# Mutating a helical minibinder against ribonuclease H

The target was ribonuclease H from Verrucomicrobiales, a member of the enzyme family that cuts the RNA strand of RNA–DNA hybrids. The site lay mostly near the C-terminal end of the sequence shown, where helices and loops mix glutamates with hydrophobic side chains.

Target sequence: MRASNSSTTSDDRRTSKTLKEVEIFTDGSCRGNPGPGGYGVILRSGSNCKELSGGFSRTTNNRMELFAAIAGLEALRGPCRVKLFSDSKYLVHALTRGWLRRWKDLGWCRGRGQRLRNEDLWKRLDMARQPHEVAWRWVKGHAGHADNERCDQLAVQAAEGSGQVEDEGYLHEEWLSEGGRELFE

The starting design was a 65-residue minibinder with two helices: MLTEAEFLKKLRKKFRKRFKKKKKKVYSKEGKNLSKSEKEAILDKFFKKLLKEMRKARKAFRASQ

Co-folded model of the target and the binder:
Amino acid sequence: MRASNSSTTSDDRRTSKTLKEVEIFTDGSCRGNPGPGGYGVILRSGSNCKELSGGFSRTTNNRMELFAAIAGLEALRGPCRVKLFSDSKYLVHALTRGWLRRWKDLGWCRGRGQRLRNEDLWKRLDMARQPHEVAWRWVKGHAGHADNERCDQLAVQAAEGSGQVEDEGYLHEEWLSEGGRELFE
Amino acid sequence: MLTEAEFLKKLRKKFRKRFKKKKKKVYSKEGKNLSKSEKEAILDKFFKKLLKEMRKARKAFRASQ
């Protein structure tokens, strides 16, 4: 009798089912890299739906993908069982291939004292995810998924809109850089 | 008459130059007894100071429109 479904008991399954289940759809957009950017988020739980977005005057694609995930997780009010969908392999692989854990173990660097790009956002994401049980799901961008397409629209509108804020963490990294990407157009 | 976007771009360039000056000083002979982390802490603090000044300059620009 070795074909049991799992090592978990029925109590473990019931404990997992007591968490509120949430789907978080995310997308980031950036005009240039660096350039004006935005993120879009949809949170779904049962019949409830919430949209979030934000725009930045100078940022990067990868930062907008991270901001989307962070904003979605920070919007949760208590521990949840989360499916988070992103078309960013940069984000998803860090969580599914153990890279975030390794960065934490090394004191938030890439090894040999090299700086971790977007360290501020990786720290914030790690804090935001801790209360939750998160499944990170990669999705192909523009593949006809309605919620992902809506997130793209929100992100693009935020990237093109007025009332953008500064991505202060990006400016910090840009100004500390010896090899300077200050001339990114 | 500058747009806000053009003003912000000029403002970032001006303050980036000041930051580069401070960074050069911190990594010079004057900072030789500081660890890498101590140097970065000094620059983080200076960056936060510059951010506060930049926010004030942006406010003043908006008030003058």
């Amino acid at each position: 009798m070795r074909a049991s479904n799992s090592s978990t008991t029925s109590d473990d399954r019931r404990t997992s089912k007591t968490l509120k289940e949430v789907e978080i759809f995310t997308d980031g957009s950036c005009r240039g890299n660096p350039g004006p950017g935005g993120y879009g988020v949809i949170l779904r739980s049962g019949s409830n739906c919430k949209e979030l977005s934000g725009g930045f005057s100078r940022t990067t694609n990868n930062r907008m993908e991270l901001f989307a995930a962070i904003a979605g997780l920070e919007a949760l009010r208590g521990p949840c069982r989360v499916k988070l969908f992103s078309d960013s392999k940069y984000l998803v692989h860090a969580l599914t291939r153990g890279w975030l854990r390794r960065w934490k173990d090394l004191g938030w660097c890439r090894g040999r004292g090299q700086r971790l790009r977007n360290e501020d956002l990786w720290k914030r994401l790690d804090m935001a995810r801790q209360p939750h049980e998160v499944a990170w799901r990669w999705v192909k961008g523009h593949a006809g998924h309605a919620d992902n397409e809506r997130c793209d629209q929100l992100a693009v509108q935020a990237a093109e809109g007025s009332g953008q804020v500064e991505d202060e963490g990006y400016l910090h990294e840009e100004w500390l850089s010896e090899g300077g990407r200050e001339l990114f157009e | 008459m500058l747009t806000e976007a053009e003003f912000l771009k000029k403002l970032r360039k001006k303050f980036r130059k000041r930051f580069k000056k401070k960074k050069k000083k911190v990594y010079s002979k004057e900072g030789k007894n500081l660890s890498k982390s101590e140097k970065e802490a000094i620059l983080d603090k200076f960056f936060k100071k510059l951010l506060k000044e930049m926010r004030k300059a942006r406010k003043a620009f908006r008030a003058s429109q």

All structures and binding outcomes described here came from computation, and none was measured. Each trial mutated the best design so far, called the parent, and its mutations were kept only if the variant scored above that parent. Mutations always refer to the binder.

## Trial 1: R55->P

With R55->P in the second helix, the design scored below the parent. The arginine had formed a salt bridge with target E168, whereas proline found no steady partner. Proline also lacks the backbone NH that helps hold a helix together, so both lost charge and helix strain may have contributed.

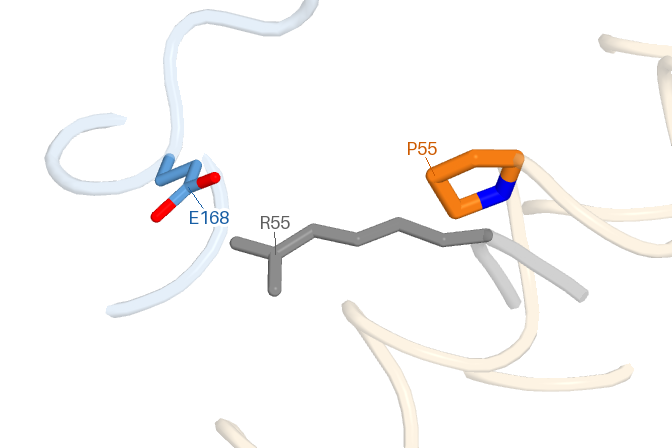
R55->P near target E168, with the old side chain in gray, the new one in orange and target residues in blue. Dashes in these pictures mark polar contacts in a single prediction; the text follows the consensus of the predictions, so the two can differ.

## Trial 2: R12->M

R12->M, in the first helix, scored far above the parent and was carried forward. Arginine had touched target L171 and made a salt bridge with target E166, but it also pressed against target R58, another positive charge. Methionine gave up the bridge and settled against target L171 and W175.

Elsewhere, binder E4 gained contact with target S162 and a hydrogen bond to the backbone of G163, while binder F47 reached target E168. A flexible, neutral side chain probably suited this spot because it fitted the hydrophobic surface without charge repulsion.

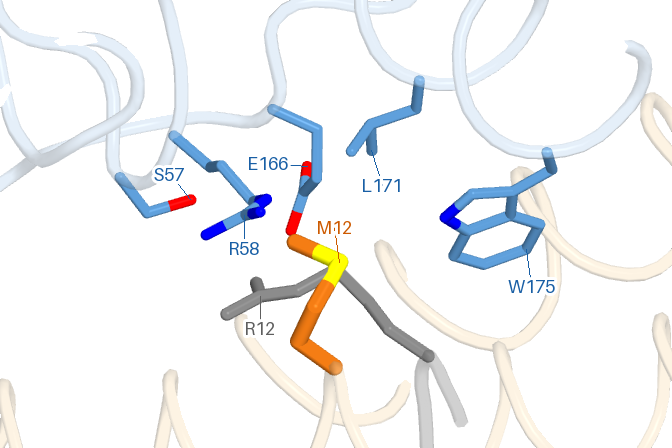
R12->M among target S57, R58, E166, L171 and W175.

## Trial 3: E4->G and L8->Y

The first-helix pair E4->G and L8->Y scored below the parent. Glycine lost the glutamate's hold on target S162 and G163. Tyrosine kept the leucine's contact with target S57 and added a hydrogen bond to E166, but binder R58 stopped resting against target V165 and E166. The new bond apparently did not cover the losses, and either mutation could have been responsible.

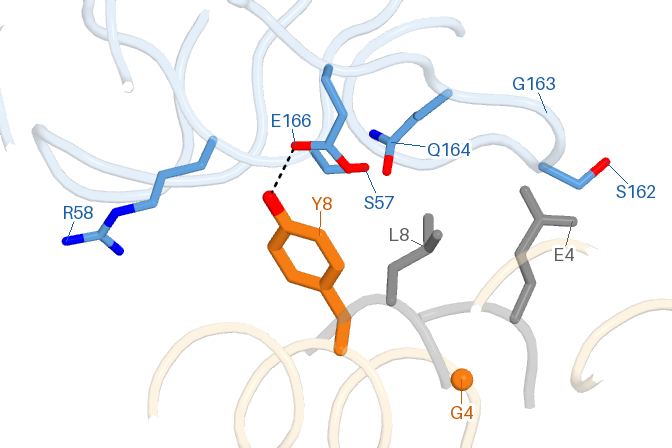
L8->Y and E4->G with target S57, R58, S162, G163, Q164 and E166.

## Trial 4: L8->S

On its own, L8->S scored below the parent. Leucine had leaned on target S57, while the small, polar serine made no lasting contact. The binder shifted, and its E4 let go of target S162 and G163, although its E40 gained a salt bridge with target R115. Leucine's bulk may have helped seat this end of the helix.

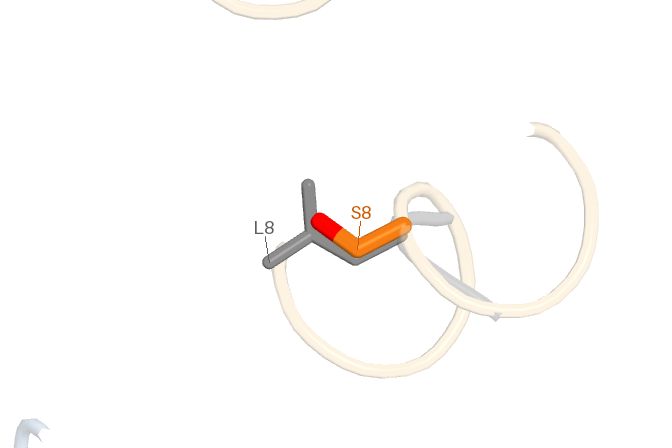
L8->S, with the old binder laid onto the new pose and no target residue close enough to draw.

## Trial 5: A5->Q and E40->Q

Together, A5->Q in the first helix and E40->Q in the second scored above the parent, so both joined M12 in the new parent. Neither old residue had a steady contact. Binder Q5 now hydrogen-bonded to target Q164 and the backbone of A159, and binder Q40 lay against target L176. Binder R55 also gained a salt bridge with target E166.

Glutamine offers reach and hydrogen bonding that alanine lacks, and at position 40 it removed a negative charge near an acidic stretch of the target. Either could have helped, but neither mutation was tested alone.

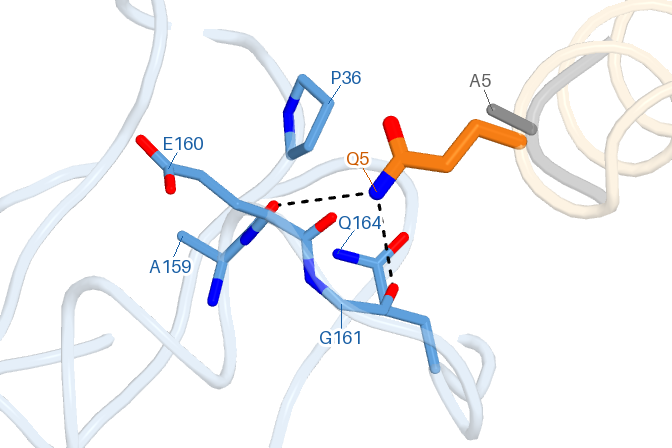
A5->Q beside target P36, A159, E160, G161 and Q164.

## Trial 6: L51->A

The variant carrying L51->A scored far below the parent. From the second helix, leucine had nestled against target E166 and E168, whereas alanine only grazed E168. The pose moved, and binder E4 and Q5 lost their hydrogen bonds to the target backbone. Even glutamates have nonpolar carbons in their side chains, and leucine probably used that surface to brace the binder.

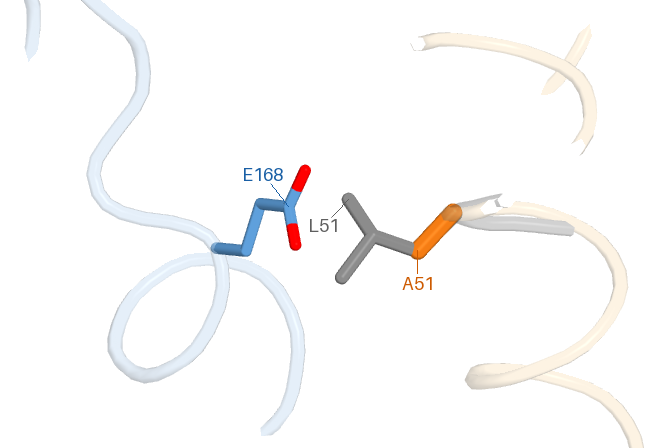
L51->A near target E168, with the old binder laid onto the new pose.

## Trial 7: R16->V and L43->M

Combining R16->V in the first helix with L43->M in the second gave a design that scored far below the parent. Arginine had lain along target E174 and W175 and formed salt bridges with E174 and E178, despite the nearby positive charge of target R58. Valine retained only the W175 contact. Methionine, meanwhile, lost the leucine's contact with target L176. Both helices gave something up, so the drop could not be assigned to one mutation.

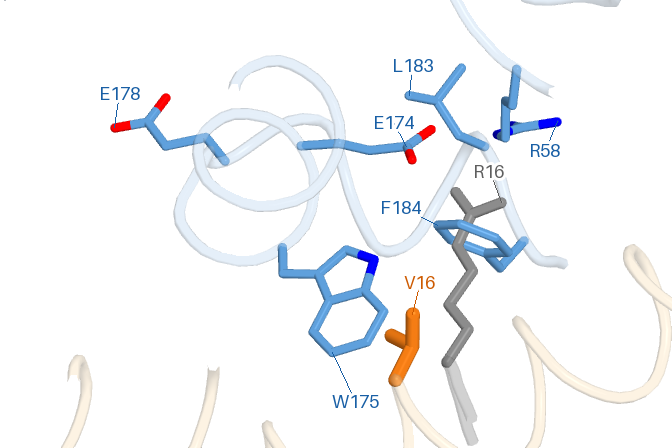
R16->V with target R58, E174, W175, E178, L183 and F184.

## Trial 8: K20->G and D44->Y

K20->G with D44->Y scored far below the parent. In the second helix, tyrosine still touched target H172 but lost the hydrogen bond that aspartate had made to it. Position 20 had no steady contact before or after, though glycine could have loosened the first helix. Binder E4 and L8 lost their contacts too. The missing bond, the added bulk and a more flexible helix were all plausible causes.

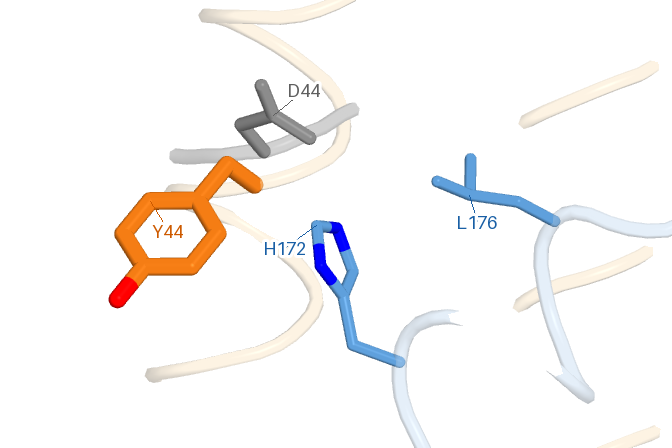
D44->Y next to target H172 and L176.

## Trial 9: M12->R and K32->A

The reversion M12->R, paired with K32->A, scored far below the parent. In the parent, methionine touched target R58, L171 and W175. Arginine kept L171, recovered its salt bridge with target E166 and hydrogen-bonded to S57, but lost W175. Position 32, far along the first helix, made no steady contact in either form. Given trial 2, the reversion was the likelier cause, even though it added polar bonds.

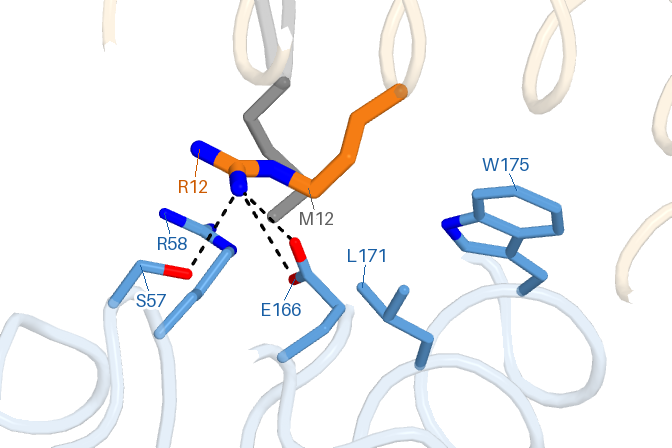
M12->R among target S57, R58, E166, L171 and W175.

## Trial 10: F15->E and R16->K

The neighboring mutations F15->E and R16->K scored about level with the parent and were not kept. Phenylalanine had only brushed target W175, and glutamate made fuller contact with it. Lysine also touched W175, but lacked the arginine's salt bridges to target E174 and E178.

Those particular bridges therefore seemed dispensable here. A long, positive side chain near the acidic patch may have been enough, or the change at position 15 may have offset a loss.

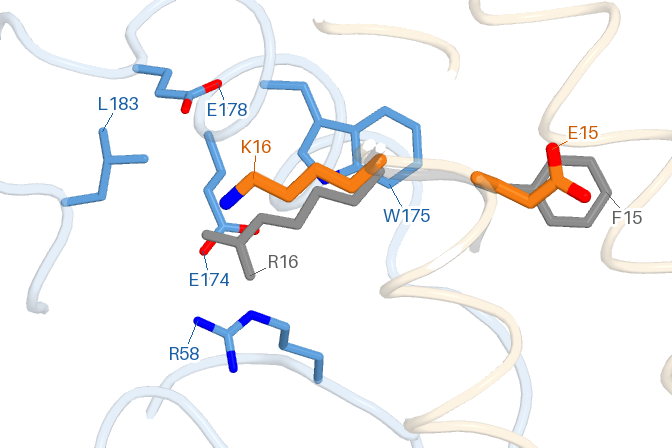
R16->K and F15->E with target R58, E174, W175, E178 and L183.

## Trial 11: M12->R and R58->Y

When M12->R came with R58->Y in the binder's second helix, the result scored far below the parent. Binder R12 again bonded to target S57 and E166, but it lost W175 and sat close to the like charge of target R58. The binder's own R58 had touched target V165 and formed a salt bridge with E166, while its tyrosine replacement merely skimmed target Q164. The reversion probably hurt again, leaving the tyrosine's share uncertain.

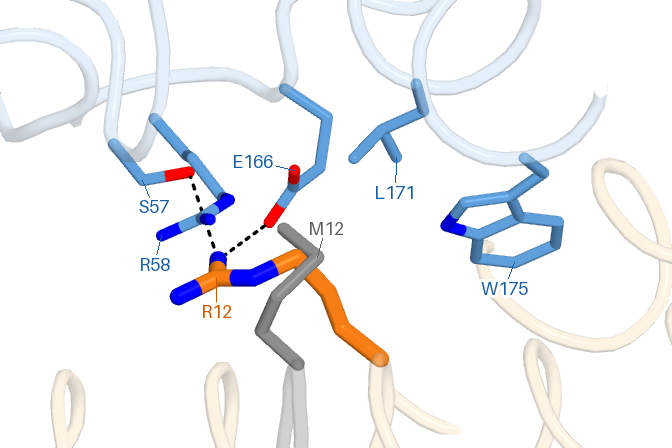
M12->R surrounded by target S57, R58, E166, L171 and W175.

## Trial 12: Y27->L

Y27->L scored about the same as the parent, which stayed in place. Late in the first helix, tyrosine had no steady partner, whereas leucine reached target L183. This extra hydrophobic contact brought no clear predicted benefit, and the contacts did not explain why.

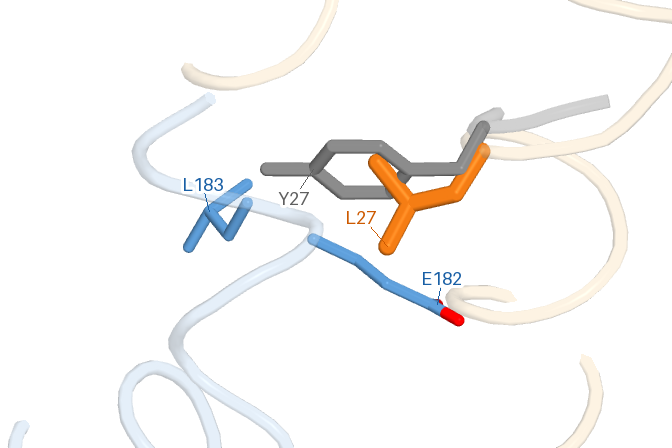
Y27->L beside target E182 and L183.

## Trial 13: E4->K and F15->Y

With E4->K and F15->Y, the design scored far below the parent. It could not be placed reliably on the target, so its new contacts were unknown. Lysine reversed the charge of a residue that had held target S162 and G163, and tyrosine added a hydroxyl to a ring at the edge of target W175. Their effects could not be separated.

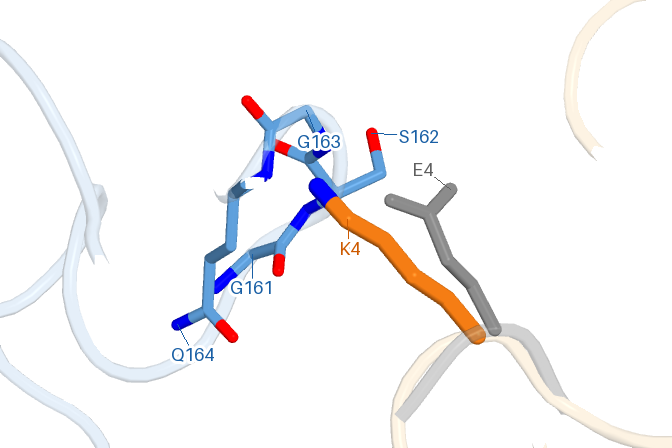
E4->K near target G161, S162, G163 and Q164, with the variant laid onto the parent's pose.

## Trial 14: L8->F and R16->A

The combination of L8->F and R16->A scored far below the parent. Phenylalanine touched target S57 as leucine had. Alanine stayed in contact with target W175 but lost the salt bridges to E174 and E178, and binder M12 slipped off W175. Losing length and charge at position 16 was a plausible cause, although the larger ring at position 8 could also have disturbed the fit.

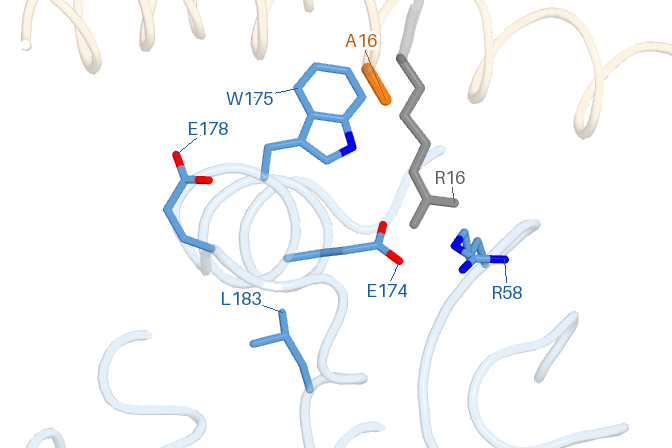
R16->A with target R58, E174, W175, E178 and L183.

## Trial 15: R16->E

Tested alone, R16->E scored far below the parent. No trustworthy pose emerged from which to read contacts. The mutation put a negative charge where arginine had paired with target E174 and E178, making repulsion a reasonable inference. It was the cleanest evidence that position 16 mattered to predicted binding.

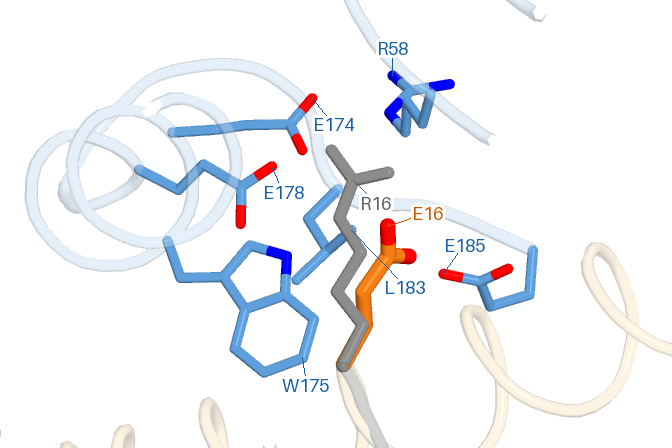
R16->E near target R58, E174, W175, E178, L183 and E185, with the variant laid onto the parent's pose.

## Trial 16: M12->I and R16->N

M12->I and R16->N together scored far below the parent. The binder's placement was again uncertain. Isoleucine is hydrophobic but branches near the backbone, so it may not have reached target L171 and W175 as methionine had. Asparagine offered neither the length nor the charge that arginine had presented to target E174 and E178. Either change might have accounted for the result.

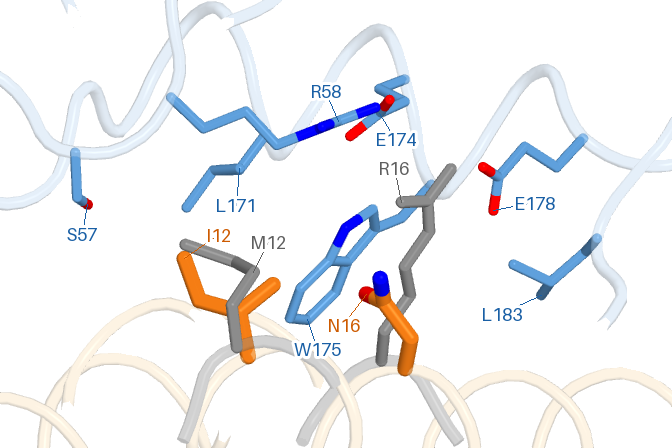
R16->N and M12->I near target S57, R58, L171, E174, W175 and E178, with the variant laid onto the parent's pose.

## Trial 17: M12->F

The single mutation M12->F scored far below the parent. Phenylalanine kept contact with target R58 and L171 and added S57, but lost W175. Binder E4 and Q5 also lost their bonds to the target backbone. Hydrophobicity alone was evidently insufficient, perhaps because a rigid ring could not follow the path of methionine's flexible chain.

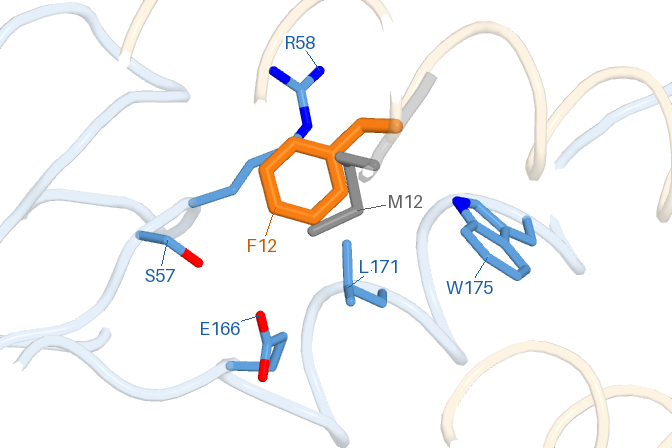
M12->F among target S57, R58, E166, L171 and W175.

## The final design: A5->Q, R12->M and E40->Q

The best design came from trial 5 and carried A5->Q, R12->M and E40->Q. It scored far above the starting design, and its interface was predicted with confidence.

Final sequence: MLTEQEFLKKLMKKFRKRFKKKKKKVYSKEGKNLSKSEKQAILDKFFKKLLKEMRKARKAFRASQ

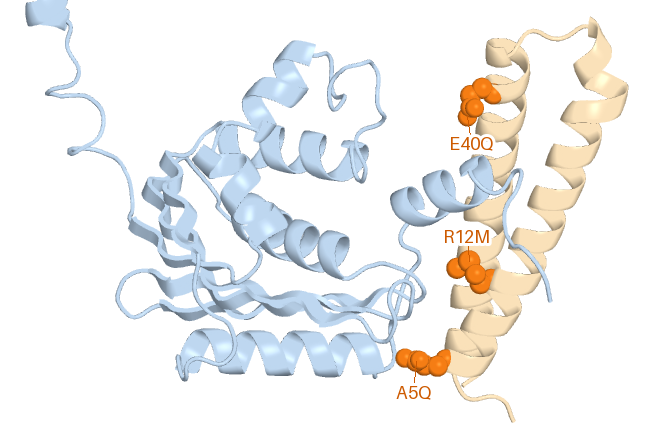
The final complex, with the target in pale blue, the binder in pale orange and the side chains changed by A5->Q, R12->M and E40->Q as orange spheres.

## What this target wants from a binder

The predictions favored hydrophobic cover over target L171, W175 and L176, supplied by binder M12, F19, L43, F47 and M54. Position 12 showed the clearest preference, with flexible methionine far ahead of arginine or phenylalanine. Leucine was favored over a smaller residue at binder position 51, against target E166 and E168, and at position 8, against target S57.

Around that core, the predictions favored long, positive side chains facing the target's glutamates: binder R16 near E174 and E178, and binder R55 near E166 and E168, with binder R58 also reaching E166. Lysine at position 16 was tolerated alongside F15->E. The best design also had polar anchors, with binder E4 and Q5 bonding to the target stretch from A159 to Q164 and binder D44 to target H172, while neutral Q40 rested on target L176.

The changes to avoid, by these predictions, were a negative charge at binder position 16, arginine or phenylalanine at 12, small residues at 8 or 51, and proline at 55. Shorter neutral residues at 16 also fared poorly, though always alongside another mutation. Many low-scoring variants lost the backbone hydrogen bonds of binder E4 or Q5 even when mutated far away, so the predictions favored side chains that fitted locally while leaving that end of the binder seated.